# Side-chain swaps in a minibinder against an archaeal histone-domain protein

The surface covered by the binder was mostly helical and largely nonpolar, with scattered charged and polar side chains. It belonged to the transcription factor CBF/NF-Y/archaeal histone domain-containing protein from Archaea, of which the sequence below may be one domain. The binder was a helical design of 85 residues.

Target: MVGRVLSLFDMDRFLRNAGAERVGEDASIKLCQLLEDSAEEVIAKAKVLARHAGRNNVIREDIVLAANLLYAL

Starting binder: PLSEESIRLLAVADALRYNVPEVIEILREELSEEQALAVVERLAESFADRYLERFGDEPGAEEFAERYLREVRRRLRRYARRSRR

Predicted structure:
């Protein structure tokens, strides 16, 4: 089983649409890993923000603020 | 409350925004800079489209998606300027 975030994205489709019909598997794997690692960081920060607001669930604003804080720093 | 899938979509979209140079460098192993820039832009457009499919009924959704794309495009231009030195 492959627990990939990339099941939410059509990476192969994007690469074809950009004229890169056969980007190597190594590049695709690196890209998936990079985005998965960074997404986990955003989610972790969003969870902290939800707790500061007295909530146990993440809302859209938590993710937006988490991303903005990472962007500004 | 957001579904887990929606949380992941938003987080991956933001991960792209933060990692524009790193994504381009990976793609440049097999693509020209121009092709890599285009791939990143199309990826961001796909994320914006999926966002609007899920949240397009909410007030401000189109403006949010446009702001996201504007920010990614700005980072792409910044990268392109730097790489031409």
């Amino acid at each position: 089983m492959v627990g990939r975030v990339l099941s939410l994205f059509d990476m192969d489709r994007f690469l074809r649409n950009a004229g890169a019909e056969r980007v190597g598997e190594d590049a695709s794997i690196k890209l998936c890993q990079l985005l998965e690692d960074s997404a986990e960081e955003v989610i972790a920060k969003a969870k902290v923000l939800a707790r500061h607001a007295g909530r146990n669930n993440v809302i859209r604003e938590d993710i937006v603020l988490a991303a903005n804080l990472l962007y500004a720093l | 409350p957001l579904s887990e899938e929606s949380i992941r979509l938003l987080a991956v979209a933001d991960a792209l925004r933060y990692n524009v140079p790193e994504v381009i460098e990976i793609l440049r192993e097999e693509l020209s800079e121009e092709q890599a820039l285009a791939v990143v832009e199309r990826l961001a457009e796909s994320f914006a489209d999926r966002y609007l499919e899920r949240f397009g009924d909410e007030p401000g959704a189109e403006e949010f998606a446009e702001r996201y794309l504007r920010e990614v495009r700005r980072r792409l231009r910044r990268y392109a300027r730097r790489s031409r030195r």

All structures and binding changes were computed predictions, and none was measured. Every swap was made in the binder, and target residues are identified as such.

## 1. E29D+E30P

E29D+E30P left predicted binding essentially where it was. In helix 1, the shorter D29 lost the salt bridge to target K30. P30 gave up a hydrogen bond to the backbone of target G24 and only grazed target V23. These polar contacts therefore seemed dispensable, and the starting design remained the running best.

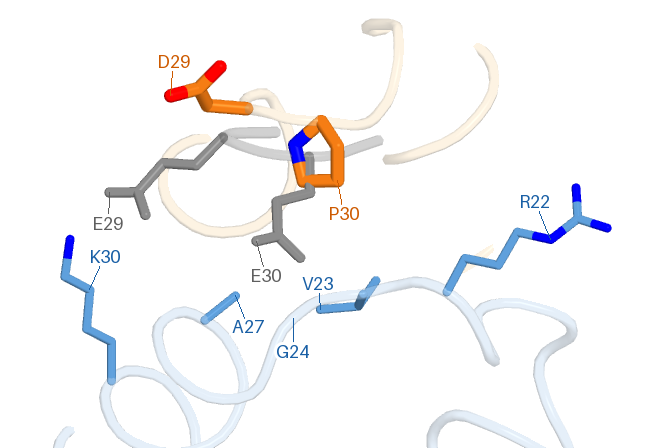
E29D+E30P, with old side chains in gray, new ones in orange, and target residues including V23, G24 and K30 in blue. These views use one predicted model apiece and draw its polar contacts as dashes; the description keeps to bonds found in a majority of the models.

## 2. L2M+E22F

With L2M+E22F, the binder was predicted to hold the target about as firmly. In the opening loop, M2 kept target I59 and R60 and also reached target I63. In helix 1, F22 only brushed target L34, against which the glutamate had rested. The candidate was not retained.

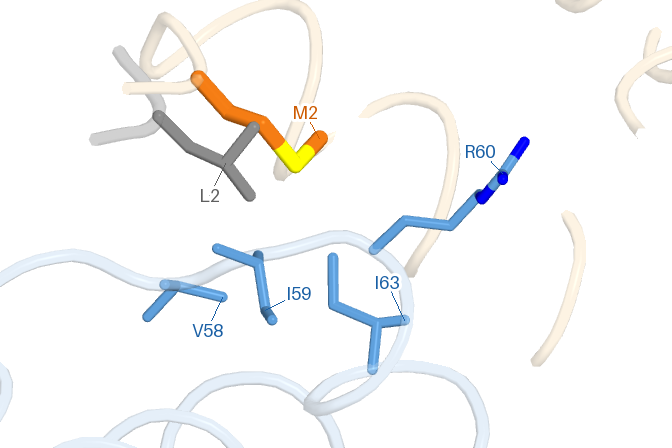
L2M beside target I59, R60 and I63.

## 3. L2F+A11N

For L2F+A11N, modelled binding deteriorated relative to the running best. F2 lost target I59. In helix 1, A11 had nestled against target A39, V42 and I43, but N11 kept only the first. A polar amide plausibly suited this nonpolar patch poorly, although either swap could have been responsible. Both were discarded.

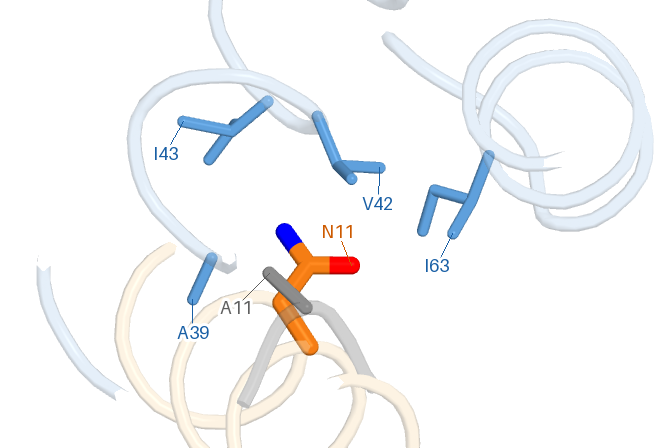
A11N beside target A39, V42 and I43.

## 4. R8A+S46E

For the R8A+S46E candidate, predicted affinity rose. R8 in helix 1 had made no stable contact, whereas A8 rested on target V5. In helix 2, E46 preserved the contact with target F14 and added packing and a hydrogen bond with target N17. Either the small nonpolar group or the longer polar reach could have helped. This candidate became the running best.

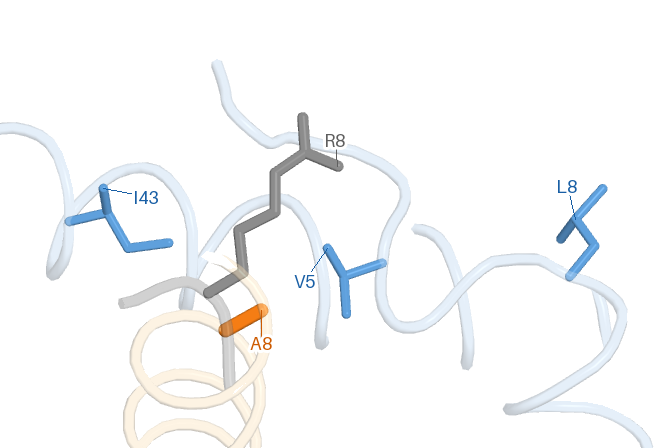
R8A beside target V5, L8 and I43.

## 5. L9I+L43Q

In the presence of L9I+L43Q, computed binding appeared diminished. I9 gained a contact from helix 1 to target F9. In helix 2, Q43 kept target F14 but exchanged packing against target L15 and A18 for a hydrogen bond to target N17. That bond may have been poor compensation for the lost nonpolar cover. Neither swap was kept.

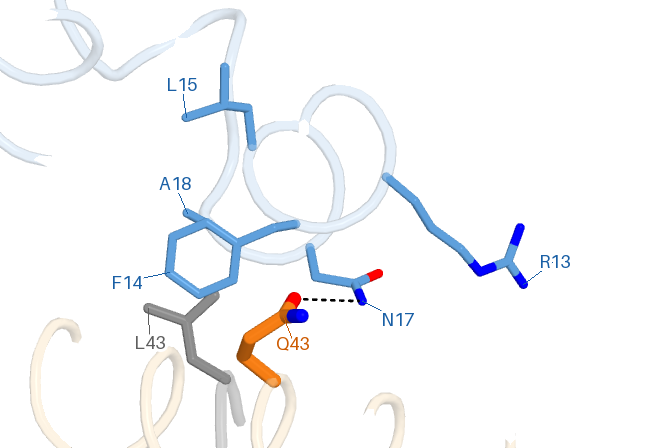
L43Q beside target F14, L15, N17 and A18.

## 6. L16V+F55M

L16V+F55M pushed predicted binding in no clear direction. V16 in helix 1 settled against target L35, which the leucine had only skimmed, while M55 in helix 2 lost a marginal contact with target R60. The salt bridge from binder E58 to target R60 also disappeared, without evident net cost. The running best stood.

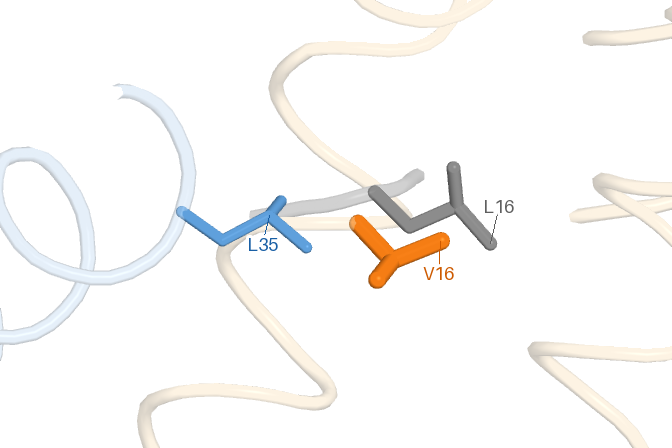
L16V beside target L35.

## 7. A8L+Y18L

With A8L+Y18L, the modelled binder held the target about as firmly as before. L8 spread from target V5 onto target M1 and V2. Further along helix 1, L18 kept target Y71 but lost target A67 and the hydrogen bond to target N68. Gain and loss may have cancelled, or both may have mattered little. The pair was set aside.

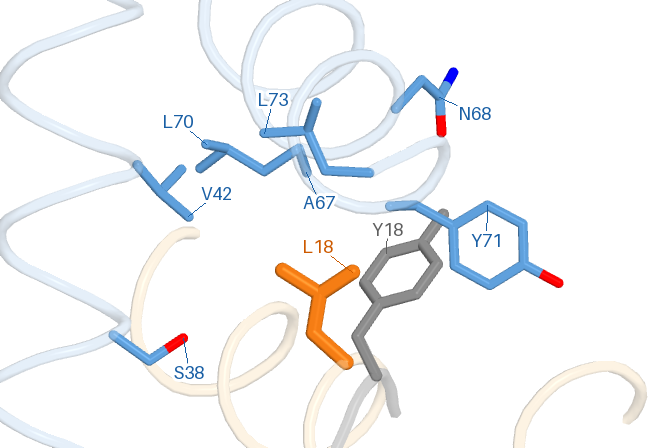
Y18L beside target A67, N68 and Y71.

## 8. A15G+L43F

After A15G+L43F, predicted binding deteriorated. A15 in helix 1 had fitted against target L35, S38 and A39, whereas G15 kept only faint contact with the first two. F43 added target M11 and L35 but lost target A18. Glycine could have left a gap and loosened the helix, or the rigid ring could have fitted poorly. The running best was unchanged.

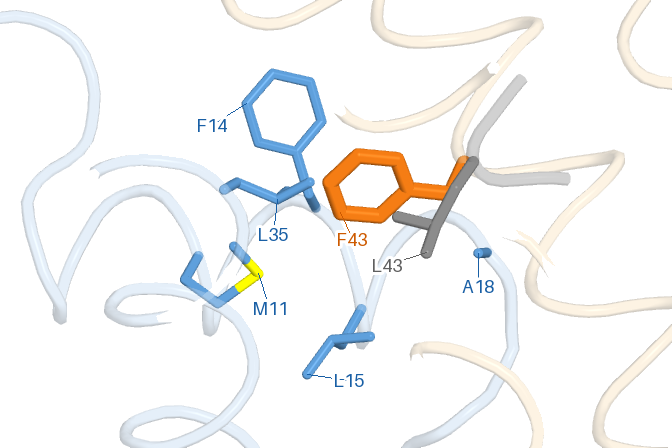
L43F beside target M11, F14, L15 and L35.

## 9. E4D+L16G

For the E4D+L16G candidate, predicted affinity fell sharply. In helix 1, E4 had lain against target V2, and L16 had lightly touched target L35. The new binder could not be placed reliably on the target, so contacts could not explain the result. Destabilization of the helix by glycine was one possibility. Both swaps were dropped.

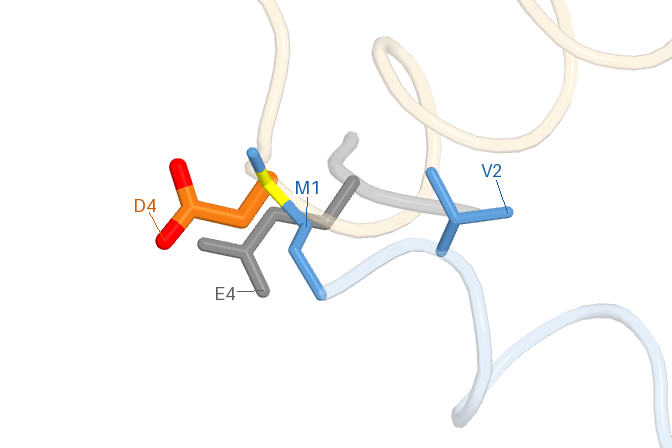
E4D beside target M1 and V2.

## 10. V39M+L43M

In the presence of V39M+L43M, modelled binding appeared enhanced. In helix 2, M39 kept target A20 and added target G19, while M43 retained target F14 and A18 but released target L15. Elsewhere, binder L2 formed a main-chain hydrogen bond with the backbone of target V58. The flexible, nonpolar methionines may have let the whole binder seat better, although neither was tested alone. Both entered the running best.

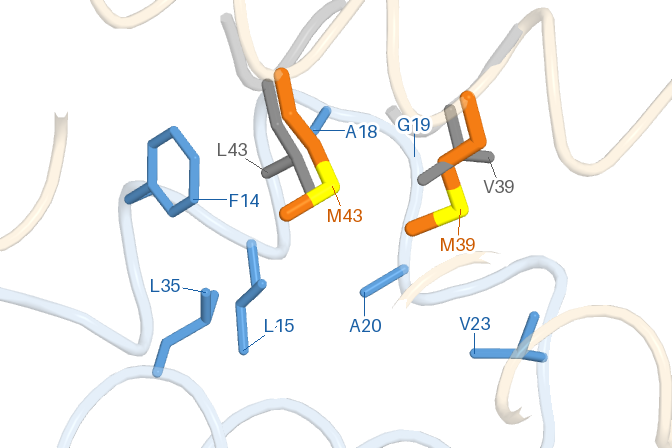
V39M+L43M beside target F14, A18, G19 and A20.

## 11. I7V+E58K

I7V+E58K pushed predicted binding downward. The shorter V7 in helix 1 kept target I43, V58 and I63 but lost target V5. In the loop after helix 2, K58 forfeited the salt bridge to target R60. Because candidate 6 had tolerated losing that bridge, the added positive charge or the smaller side chain at position 7 seemed a likelier cause. Neither swap was carried forward.

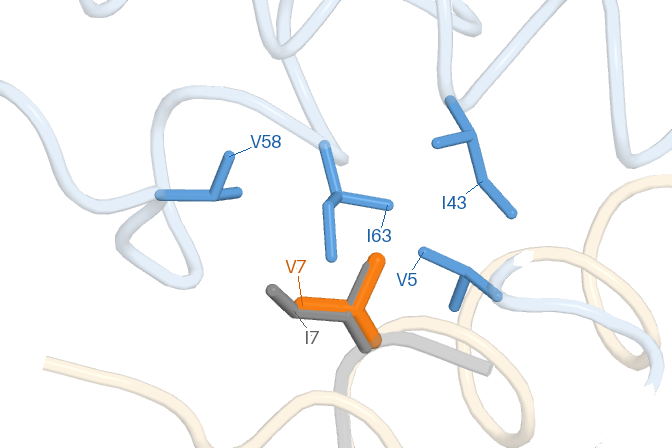
I7V beside target V5, I43, V58 and I63.

## 12. L27A+F47L

With L27A+F47L, the binder was predicted to hold the target more firmly. Position 27 in helix 1 made only glancing contacts before and after. In helix 2, L47 met target L6, whereas F47 had lain against target F9 and F14. Binder E4 and A8 also gained contact with target M1. The reduced bulk may have allowed a better overall fit, and this candidate became the running best.

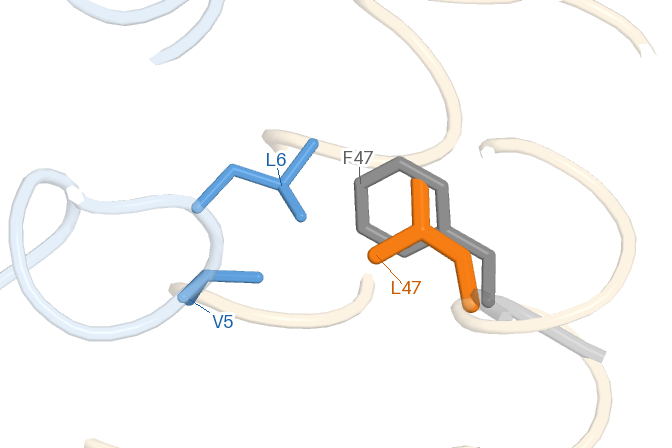
F47L beside target V5 and L6, with the old binder superimposed on the new pose.

## 13. E4K+L31F

For E4K+L31F, computed binding deteriorated greatly relative to the running best. K4 reversed a charge and nearly lost target M1. In the loop after helix 1, F31 kept target L15 and A20 but traded target A18 and G19 for target V23. The ring may have matched this turn poorly, although these modest contact changes did not explain so large a drop. The candidate was discarded.

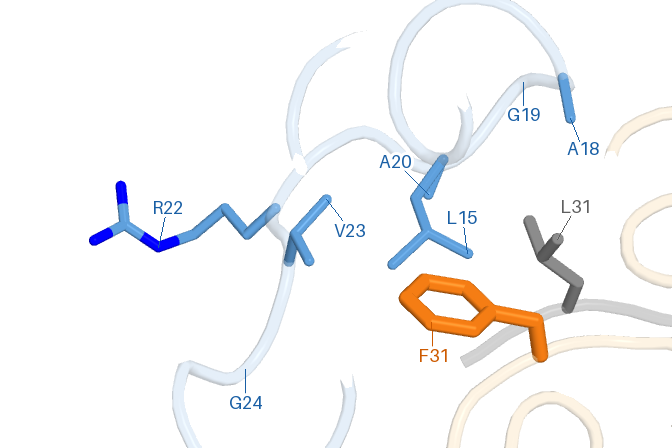
L31F beside target L15, A18, G19, A20 and V23.

## 14. P1H+N19Y

For the P1H+N19Y candidate, expected affinity fell. At the binder's N-terminus, H1 scarcely reached target N57, on which the proline had rested. In helix 1, Y19 replaced a hydrogen bond to target S38 with packing against target L34, S38 and Y71. Binder A15 lost target L35 and A39, and binder L2 lost its backbone hydrogen bond, suggesting that the helix had been displaced. The running best was retained.

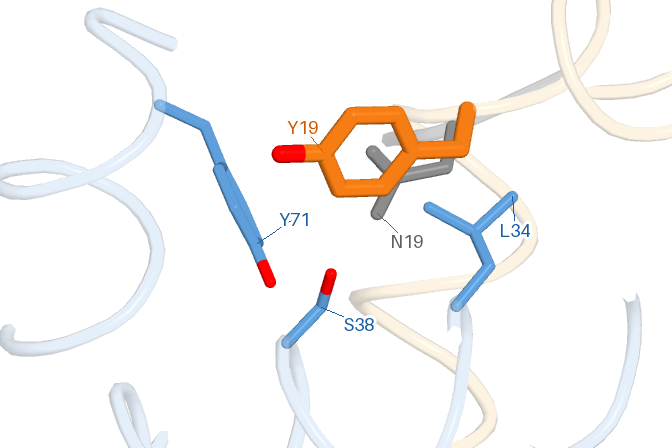
N19Y beside target L34, S38 and Y71.

## 15. A11Y+E58R

In the presence of A11Y+E58R, predicted binding appeared greatly diminished. Y11 lost target A39 and extended to target M1, A46 and I63, while binder I7 lost target I43 and binder L2 lost its backbone hydrogen bond. R58 placed a positive charge near target R60, where there had been a salt bridge. Crowding and repulsion were both plausible causes, and neither swap was kept.

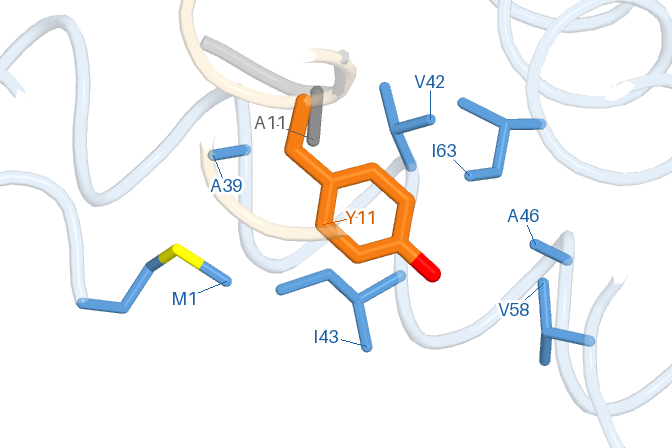
A11Y beside target A39, V42, I43, A46 and I63.

## 16. A27W+E30Q

A27W+E30Q pushed modelled binding steeply downward. W27 pressed against target M11 and L31, where alanine had made little contact. Q30 kept the hydrogen bond to the backbone of target G24 and added target V23. Binder E4, A8 and V12 lost their contacts with target M1, V2 and L6, respectively. Since position 30 had earlier tolerated proline, the bulky tryptophan was the likelier cause, perhaps by shifting the binder. The pair was rejected.

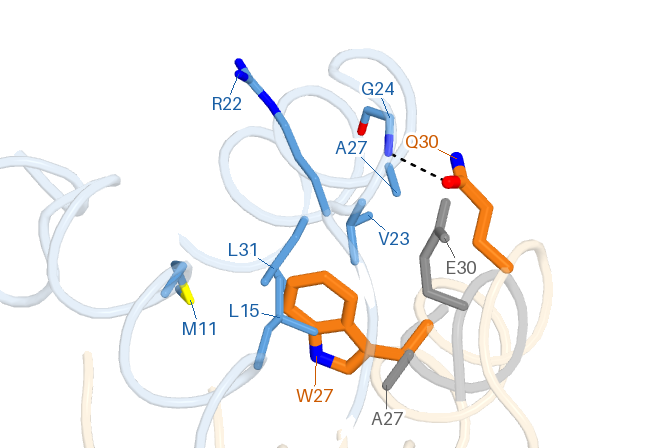
A27W+E30Q beside target M11, V23, G24 and L31.

## Final design and target preferences

The best design overall was candidate 12, which carried R8A+L27A+V39M+L43M+S46E+F47L. It was predicted to bind far better than the starting design, with a confidently modelled interface.

Final binder: PLSEESIALLAVADALRYNVPEVIEIAREELSEEQALAMVERMAEELADRYLERFGDEPGAEEFAERYLREVRRRLRRYARRSRR

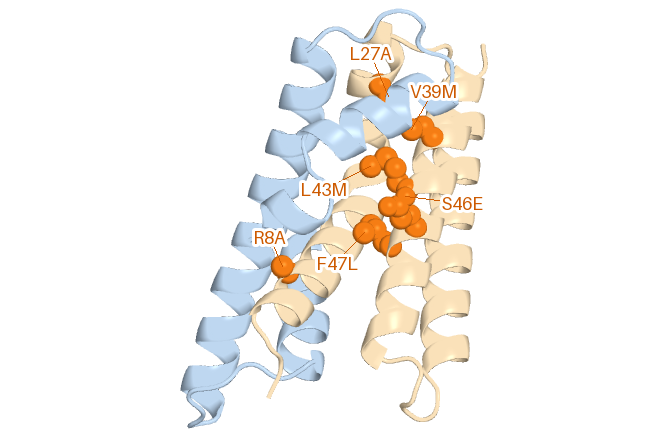
The final complex, with the target in pale blue, the binder in pale orange and side chains that differ from the start as orange spheres.

The predictions favored a closely fitting, mostly nonpolar face across two helices, although the paired swaps left individual preferences as inferences. In helix 1, I7 covered target I43, V58 and I63, and I26 covered target L31 and L34. Alanine suited positions 11 and 15, directly against a target helix, as well as position 27. Position 8 accepted alanine or leucine. Nonaromatic hydrophobic side chains suited the following loop and helix 2: binder L31 and M39 lay against target L15 and A18, M43 against target M11 and F14, and L47 against target L6.

Polar contacts completed the favored interface. The backbone of L2 paired with that of target V58, Y18 and N19 formed hydrogen bonds with target N68 and S38, and E46 and E58 formed salt bridges with target R13 and R60, respectively.

The predictions disfavored candidates with aromatic bulk at binder positions 11, 19, 27, 31 or 43, polar amides at 11 or 43, glycine at 15 or 16, replacement of E4, or a positive charge at 58. Larger side chains often gained local contacts while others were lost elsewhere, so the predictions favored side chains sized to keep the whole interface seated.